Biochemist: The target is a retroviral aspartyl protease from a Nitrospirota bacterium: MSTFTTRIRVSYPARPSASREIELVVDTGATLTKLPSELLADLGITPTSKKQMVLADSSIITREAGHAWIAIDGTADLVPVSFGARGEPPLLGATALEILGFVVDPIDQKLVPRPLRDK

The starting nanobody, numbered sequentially along its chain, is: QVQLQESGGGLVQAGGSLRLSCAASGNTSSIAILGWYRQAPGKEREFVAGIVAGFTDYADSVKGRFTISRDNAKNTVYLQMNSLKPEDTAVYYCAALLHRSTHYYWGQGTQVTVSS

Here is the predicted structure of the unmutated complex.
């Protein structure tokens, strides 16, 4: 199993026509999509909450969170995001994949659309 | 498939007000973003205002003068336009984006003309 990147467009929730493109690693182990704080600030996205996160070394940090309009190919929606510190790699997390209706194909290293579950 | 119907356009003197309405029908439960765009003669269509959930945004040229609001029970979005200027003259279009889609649905447009 290897990691792969994908390209997404990010915009302020009410103005999807003014977007920025970013390439990031798809990480189904991350609950929230993590985006660079400077990118989010440039788009006018401000934090609306704080979330506790468990890091790989079992430490706990508090991280700011908000919402962004995220588009992948022909699919877009409102997605909760966390604000990544300078130097942290951005990640496309599990919640974004579920909201946008994608699953990971680990063999072909790509996102594959799937219908929403009504359960 | 969503249908959008604008109303409320017209002729108004500078400094006046108008309220535009856009009624949505069809698959309205799938609408995520509702917004207003405008196109003046010889110019490209430009963003005016948008609303999704509790988030709103406005073009810099209309901030403080225009207010977008949404009545979910009527599937209607409004644009209250105050302190109108001649440069606000344009055809105003209602726009919708659905959840999990990048395809814009557009209304037919309504003309707003602001005379000096």
């Amino acid at each position: 199993m290897s990691t792969f990147t994908t390209r997404i467009r990010v915009s302020y929730p009410a103005r999807p026509s003014a977007s920025r493109e970013i390439e990031l690693v798809v990480d189904t182990g991350a609950t929230l999509t993590k985006l660079p704080s400077e990118l989010l600030a440039d788009l006018g996205i401000t934090p609306t909450s704080k979330k506790q996160m468990v890091l790989a070394d079992s430490s706990i940090i508090t991280r700011e969170a908000g919402h962004a309009w995220i588009a992948i190919d022909g699919t877009a929606d409102l997605v909760p995001v966390s604000f990544g510190a300078r130097g942290e790699p951005p990640l496309l997390g599990a919640t974004a994949l579920e909201i946008l209706g994608f699953v990971v194909d680990p063999i072909d290293q790509k996102l594959v659309p799937r219908p929403l579950r009504d359960k | 498939q969503v249908q959008l119907q604008e109303s409320g356009g017209g002729l108004v003197q500078a400094g006046g007000s108008l309220r535009l309405s856009c009624a949505a029908s069809g698959n309205t439960s799938s609408i995520a973003i509702l917004g207003w765009y405008r196109q003046a003669p010889g110019k490209e269509r430009e963003f005016v205002a948008g609303i999704v959930a509790g988030f709103t945004d406005y073009a810099d040229s209309v901030k403080g003068r225009f207010t977008i609001s949404r009545d979910n029970a009527k599937n209607t979005v409004y644009l209250q336009m105050n302190s109108l200027k001649p440069e606000d003259t344009a055809v105003y279009y209602c726009a919708a984006l659905l959840h999990r889609s990048t395809h814009y649905y557009w209304g037919q447009g309504t003309q707003v003309t602001v005379s000096s």

Structural biologist: Every structure and every effect on binding here comes from a computational prediction, with nothing measured.

Biochemist: The first round is I33V/L97Y. I33 in CDR1 and L97 in CDR3 both rest against the target's P16 and W69. What do you predict for target engagement?

Structural biologist: Probably stronger engagement, so this becomes the parent sequence. Both new residues keep those partners, and V33 also reaches the target's A14. The binder's Y37 gains a hydrogen bond to target S17, while its Y58 loses a backbone bond to target R15. A smaller residue paired with an aromatic one may fit this proline and tryptophan surface better.

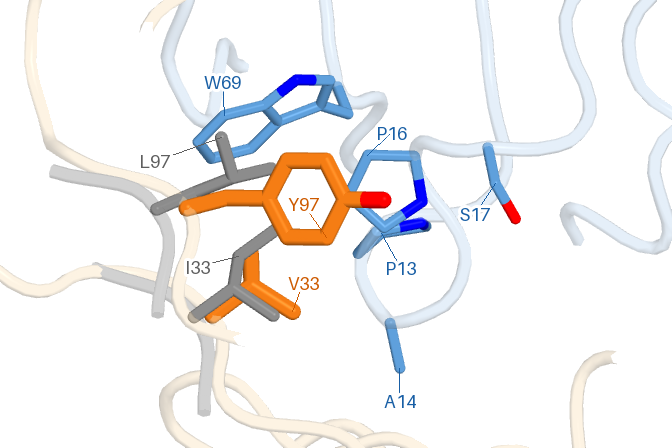
I33V/L97Y near target A14, P16, S17 and W69, with old side chains gray, new ones orange and target residues blue. The close-ups each come from a single predicted structure, whose polar contacts are dashed; a bond that most other predictions lack is treated as absent in the text.

Biochemist: Next is V52A/F55I/Y97R. In CDR2, V52 touches target P13 and A14, and F55 touches P13, T48 and H67. Y97 lies against target P16 and W69. Does this disrupt association?

Structural biologist: Yes, association is predicted to suffer, and the parent sequence stays. A52 gives up target A14, I55 trades T48 and H67 for Y12, and R97 keeps the tyrosine's partners. The bond from binder Y37 to target S17 also goes. Reduced nonpolar coverage is a plausible cause.

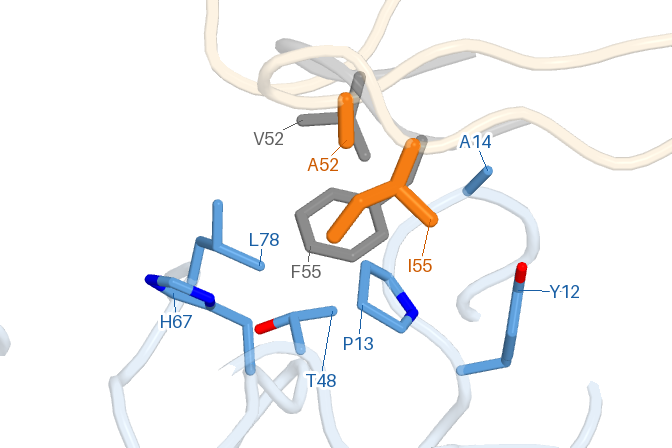
F55I and V52A near target Y12, P13, A14, T48 and H67.

Biochemist: In CDR2, I51 grazes target A14, while D57 sits against target Y12 and forms a salt bridge with R15. After I51E/D57F, does binding go down?

Structural biologist: Yes, predicted binding falls steeply, and the variant has no reliable placement on the target. Phenylalanine cannot pair with the arginine's charge, and glutamate may unsettle the nanobody at a normally inward-facing position. Either could be responsible.

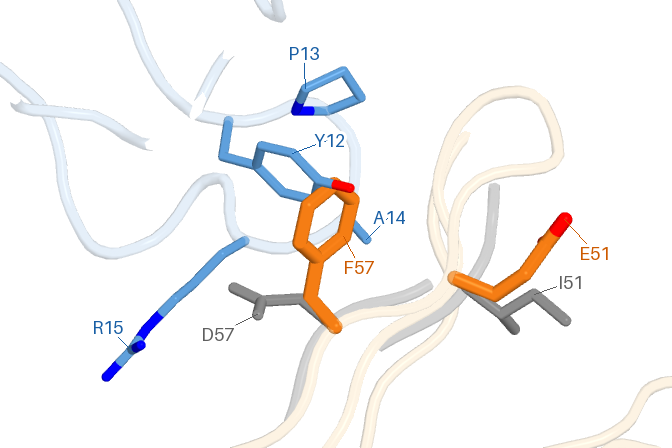
D57F/I51E laid onto the earlier design's pose, near target Y12, A14 and R15.

Biochemist: Y97 covers target P16 and W69, and its neighbour L98 only brushes W69 and A76. What verdict would you give Y97E/L98F?

Structural biologist: Strongly unfavourable; modelled binding drops a long way. E97 keeps W69 but loses P16, and F98 remains marginal. Binder V33 leaves target A14, and binder T102 loses its backbone pairing with target G74. A carboxylate probably suits this nonpolar patch poorly.

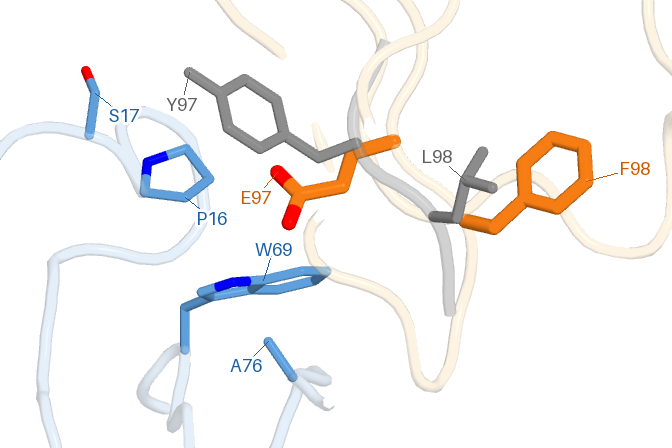
Y97E/L98F near target P16, W69 and A76.

Biochemist: The backbone of T56 in CDR2 bonds to target Y12. R100 in CDR3 bonds through its backbone to target T75, A76 and D77, and its side chain reaches target I99. If we make T56A/R100K, do we lose affinity?

Structural biologist: Yes, predicted affinity falls. The backbone bonds all survive, but K100 no longer reaches target I99. That loss may matter, as may the removal of threonine's branched side chain; this pair cannot separate them.

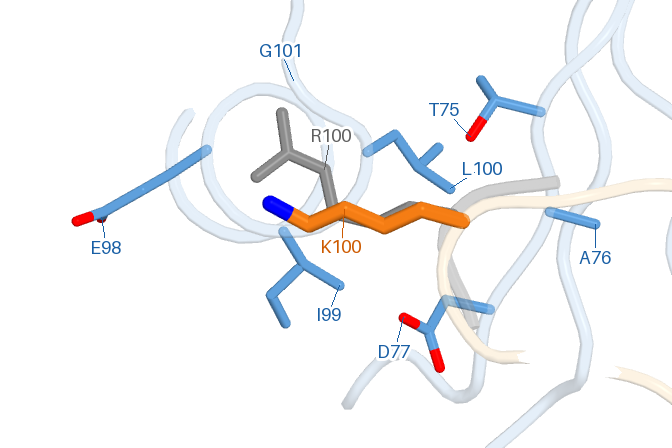
R100K near target T75, A76, D77 and I99.

Biochemist: F55 contacts target P13, T48 and H67, and H99 in CDR3 leans on target D77 and hydrogen-bonds to it. What is the consequence of F55I/H99R?

Structural biologist: Decline, and the predicted drop is large. I55 again touches just target Y12 and P13, while R99 forms a salt bridge with D77. An attractive charge pair therefore does not guarantee a better design. The aromatic ring at 55, the compact histidine, or both may be needed for fit.

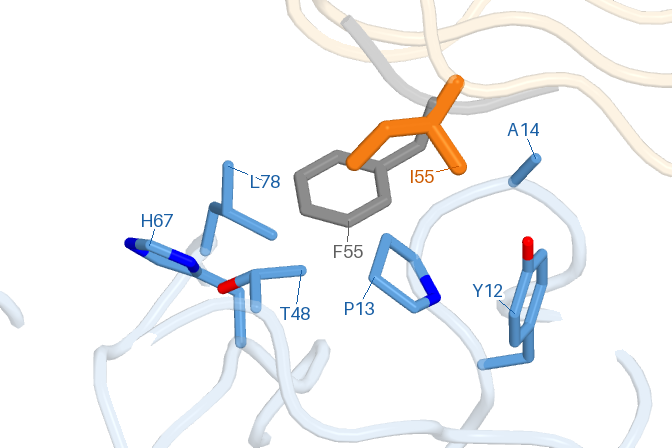
F55I near target Y12, P13, T48 and H67.

Biochemist: F55L/H99Y replaces the same phenylalanine by target H67 and the same histidine bonded to target D77. What do you expect for engagement?

Structural biologist: Probably much weaker engagement, with no dependable pose from which to read contacts. Leucine lacks the flat ring, and tyrosine may be too long to reproduce the histidine's bond.

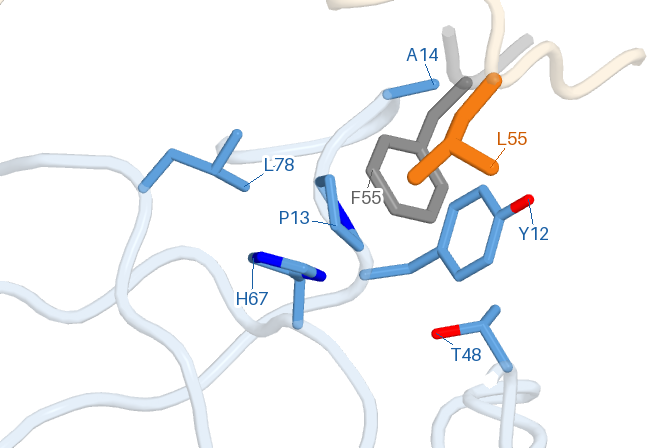
F55L near target P13, T48 and H67.

Biochemist: D57 pairs with target R15 and touches Y12, and Y97 rests on target P16 and W69. Does D57Y/Y97L disrupt association?

Structural biologist: Yes, severely in the prediction, which settles on no clear arrangement. Leucine at 97 was compatible with the starting complex, so suspicion falls mainly on losing the aspartate's salt bridge.

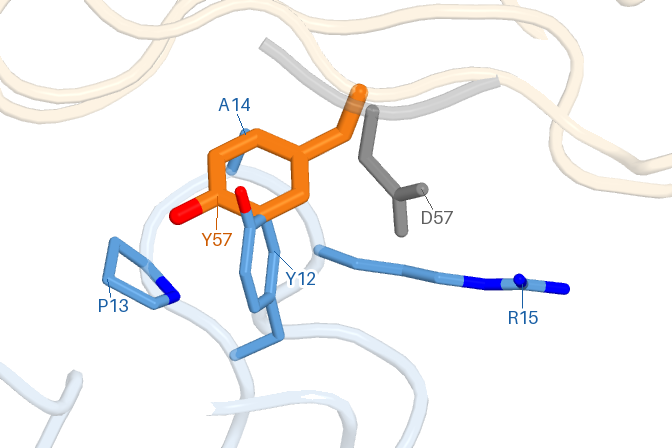
D57Y laid onto the earlier design's pose, near target Y12 and R15.

Biochemist: G50 in CDR2 makes only glancing contact with target A14, and S101 in CDR3 pairs backbone to backbone with target A76. Does binding go down after G50H/S101L?

Structural biologist: Yes, it is expected to go down sharply, and the pose becomes uncertain. Both edits add bulk where the chains come close, so crowding is a reasonable guess.

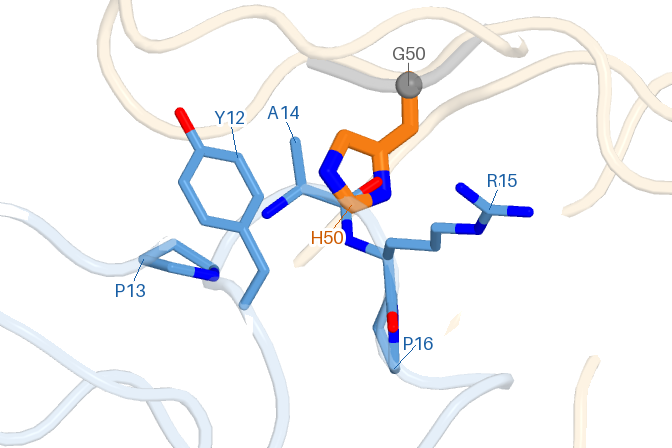
G50H laid onto the earlier design's pose, near target A14, R15 and P16.

Biochemist: G50L/T102G changes that glycine by target A14, along with T102 in CDR3, which touches target G74 and T75 and pairs with the G74 backbone. Your verdict?

Structural biologist: Very unfavourable; computed binding goes down and no trustworthy complex emerges. Leucine may crowd position 50, while glycine at 102 removes side-chain packing and could loosen the paired backbone.

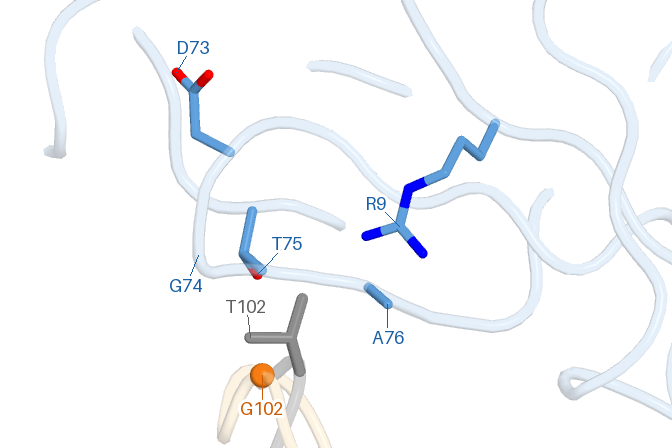
T102G laid onto the earlier design's pose, near target G74 and T75.

Biochemist: H99 bonds to target D77, and the S101 backbone to target A76. If we make H99N/S101L, do we lose affinity?

Structural biologist: Yes, predicted affinity falls heavily, without a credible pose. Asparagine can donate a hydrogen bond but lacks histidine's ring and reach. S101L also appears in an earlier steep decline, though, so the blame is unresolved.

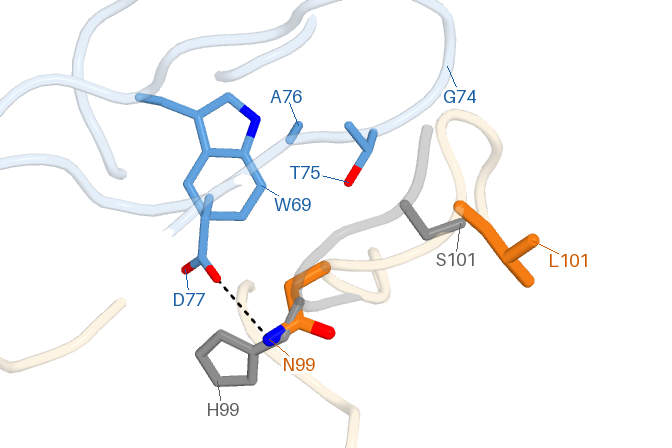
H99N/S101L near target A76 and D77.

Biochemist: In CDR2, V52 touches target P13 and A14, and A53 has no lasting contact. How would you sum up V52L/A53G?

Structural biologist: Improvement, by the prediction, and this is the new parent sequence. L52 keeps target P13, leaves A14, and extends to W69 and L78. The longer aliphatic chain plausibly fills a hydrophobic recess. G53 still has no steady contact, though it could help the loop turn.

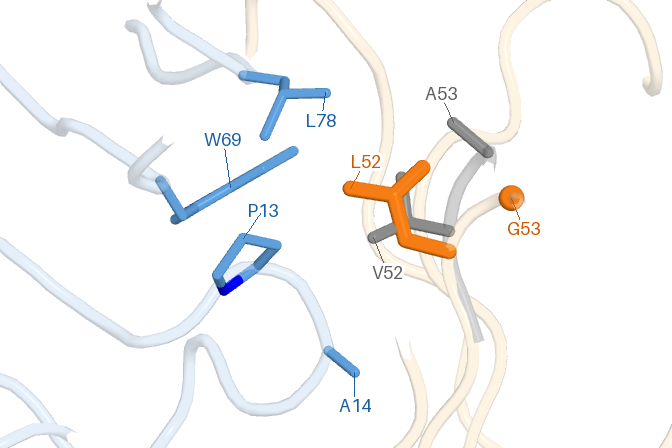
V52L/A53G near target P13, A14, W69 and L78.

Biochemist: Now G54T/R100G/T102V. G54 in CDR2 has no steady partner. R100 bonds through its backbone to target T75, A76 and D77, with its side chain on target L100 and L116. T102 touches target G74 and T75 and hydrogen-bonds to G74. What is your prediction for engagement?

Structural biologist: Probably stronger engagement, and all these edits join the parent sequence. G100 keeps the backbone bonds despite losing the side-chain contacts, so the arginine is dispensable here, and its lost reach is a doubtful explanation for the earlier lysine result. V102 keeps the packing and backbone pairing, without the hydroxyl's bond. T54 has no regular target contact. The contacts do not explain the gain, although valine's preference for extended backbones may help.

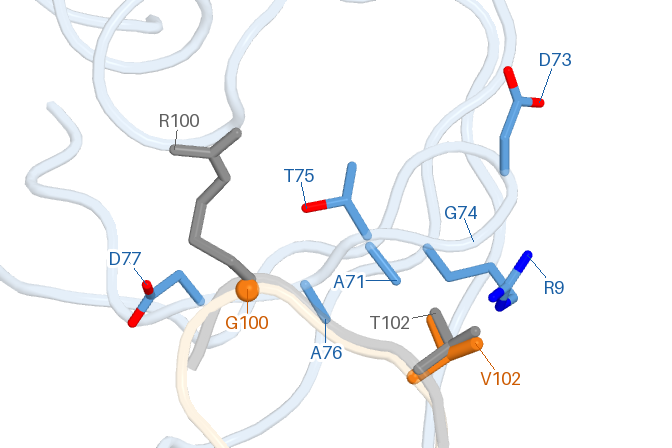
R100G and T102V near target G74, T75, A76 and D77.

Biochemist: L52 nestles against target P13, W69 and L78, while Y58 in CDR2 skims target R15. Does L52Y/Y58F disrupt association?

Structural biologist: Yes, the predicted disruption is large. F58 gains a backbone bond to target R15, but Y52 loses W69. In CDR3, the backbone bonds from binder G100 to target D77, S101 to A76 and V102 to G74 disappear. The larger ring at 52 may push the binder out of position.

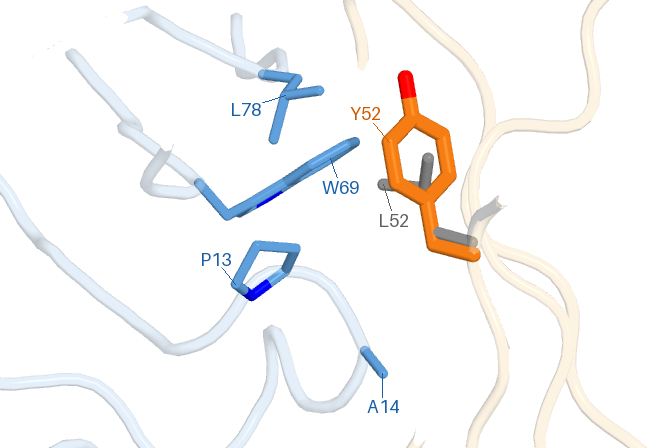
L52Y near target P13, W69 and L78.

Biochemist: L52F/Y58H/G100T alters that leucine on target P13, W69 and L78, the tyrosine near R15, and the glycine bonded to target T75, A76 and D77. Does binding go down?

Structural biologist: Yes, modelled binding goes far down, and the placement is unreliable. A ring at 52 may again be too bulky, but the other edits could contribute.

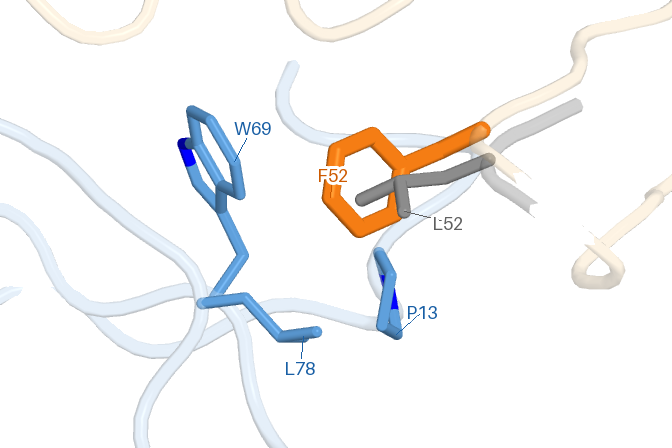
L52F near target P13, W69 and L78.

Biochemist: L52 contacts target P13, W69 and L78, F55 contacts Y12, P13 and H67, and Y97 now rests on P16. What is the verdict on L52W/F55G/Y97T?

Structural biologist: Highly unfavourable; expected binding goes down, with no well-defined pose. Tryptophan probably overfills the leucine's space, while the other edits strip aromatic surface from the interface.

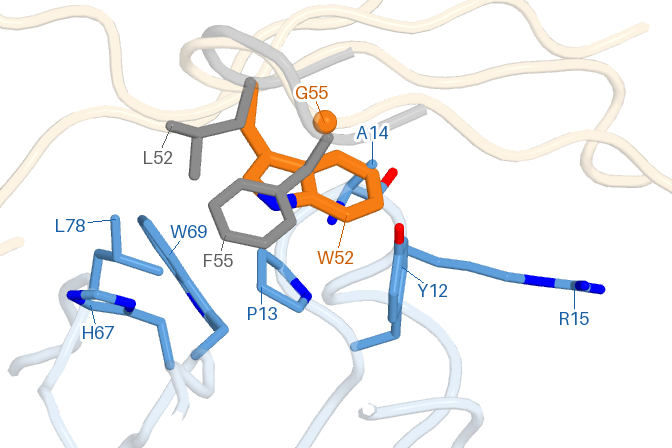
L52W and F55G laid onto the earlier design's pose, near target Y12, P13, H67, W69 and L78.

Biochemist: I51 is only just in contact with target A14. V102 lies against target G74 and T75 and pairs with the G74 backbone. Do we lose affinity with I51V/V102Y?

Structural biologist: Yes, computed affinity falls. V51 stays at the margin, while Y102 still touches target G74 but loses T75 and the backbone bond. That suggests a compact, branched side chain holds this stretch in place better.

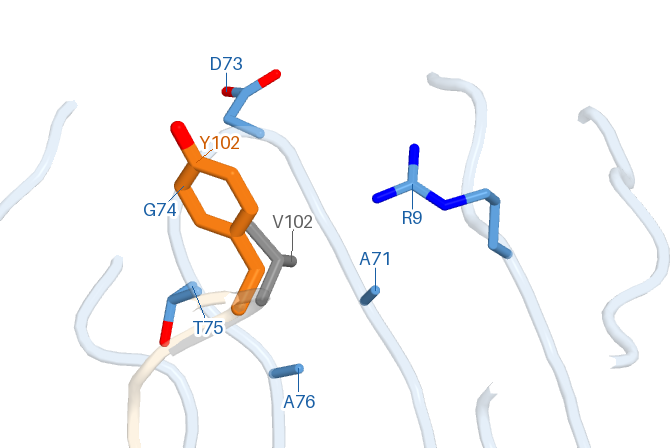
V102Y near target G74 and T75.

Biochemist: D57 touches target Y12 and bridges to R15, and the G100 backbone bonds to target T75, A76 and D77. What verdict describes D57Y/G100D?

Structural biologist: Decline, predicted to be steep, with no convincing pose. The salt bridge to R15 is no longer possible, and the new aspartate would lie near the target's D77, where like charges could repel.

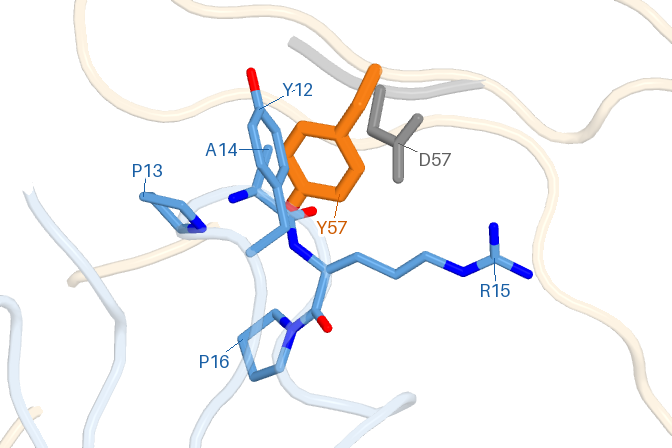
D57Y laid onto the earlier design's pose, near target Y12 and R15.

Biochemist: L52 sits against target P13, W69 and L78, and S101 pairs with the target's A76 backbone. What do you predict for engagement with L52Y/S101G?

Structural biologist: Probably far weaker engagement, and the complex cannot be placed with confidence. Every variant with an aromatic residue at 52 fares badly, though each carries other edits. Here glycine might also make the CDR3 pairing too flexible.

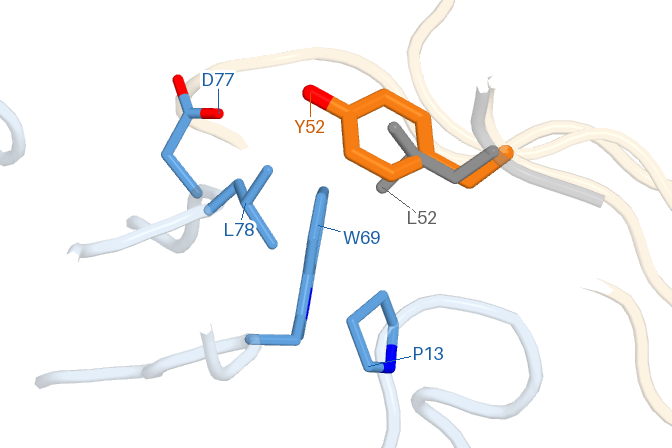
L52Y near target P13, W69 and L78.

Biochemist: Which design comes out best overall?

Structural biologist: The parent sequence carrying I33V/V52L/A53G/G54T/L97Y/R100G/T102V. It is predicted to bind far better than the start, with a confidently modelled interface: QVQLQESGGGLVQAGGSLRLSCAASGNTSSIAVLGWYRQAPGKEREFVAGILGTFTDYADSVKGRFTISRDNAKNTVYLQMNSLKPEDTAVYYCAAYLHGSVHYYWGQGTQVTVSS

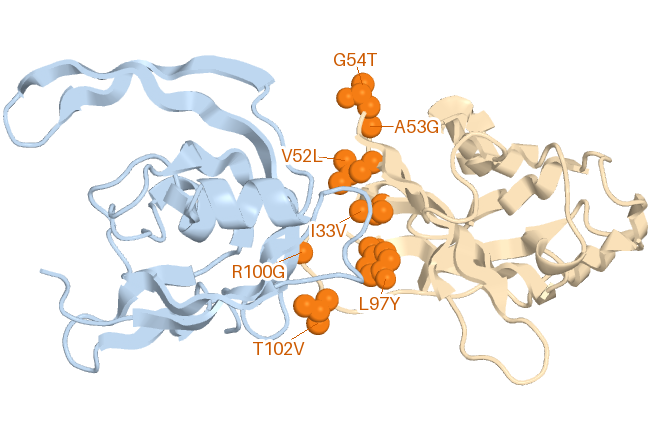
The final complex, with the target pale blue, the binder pale orange and side chains that differ from the start as orange spheres.

Biochemist: What does this target want from a binder?

Structural biologist: The predictions favor close nonpolar packing around the target's P13, P16, W69 and L78. The binder supplies leucine at 52, valine at 33 and tyrosine at 97, with A32 also on W69 and an aromatic F55 across target Y12, P13 and H67.

They also favor specific polar partners. Binder D57 pairs with target R15, beside the framework's F47. Binder Y37 bonds to target S17, the T56 backbone to Y12, and H99 to D77. Binder residues 100 to 102 lay their backbone along target G74 to D77, with glycine, serine and valine the best combination seen.

The predictions argue against aromatic rings at binder position 52, bulk at 50 or 101, glycine or tyrosine at 102, and charge at 51 or 97. They also discourage an acid at 100 and replacing F55, D57 or H99. Since the edits always come in groups, each preference is an inference, firmest where several variants agree.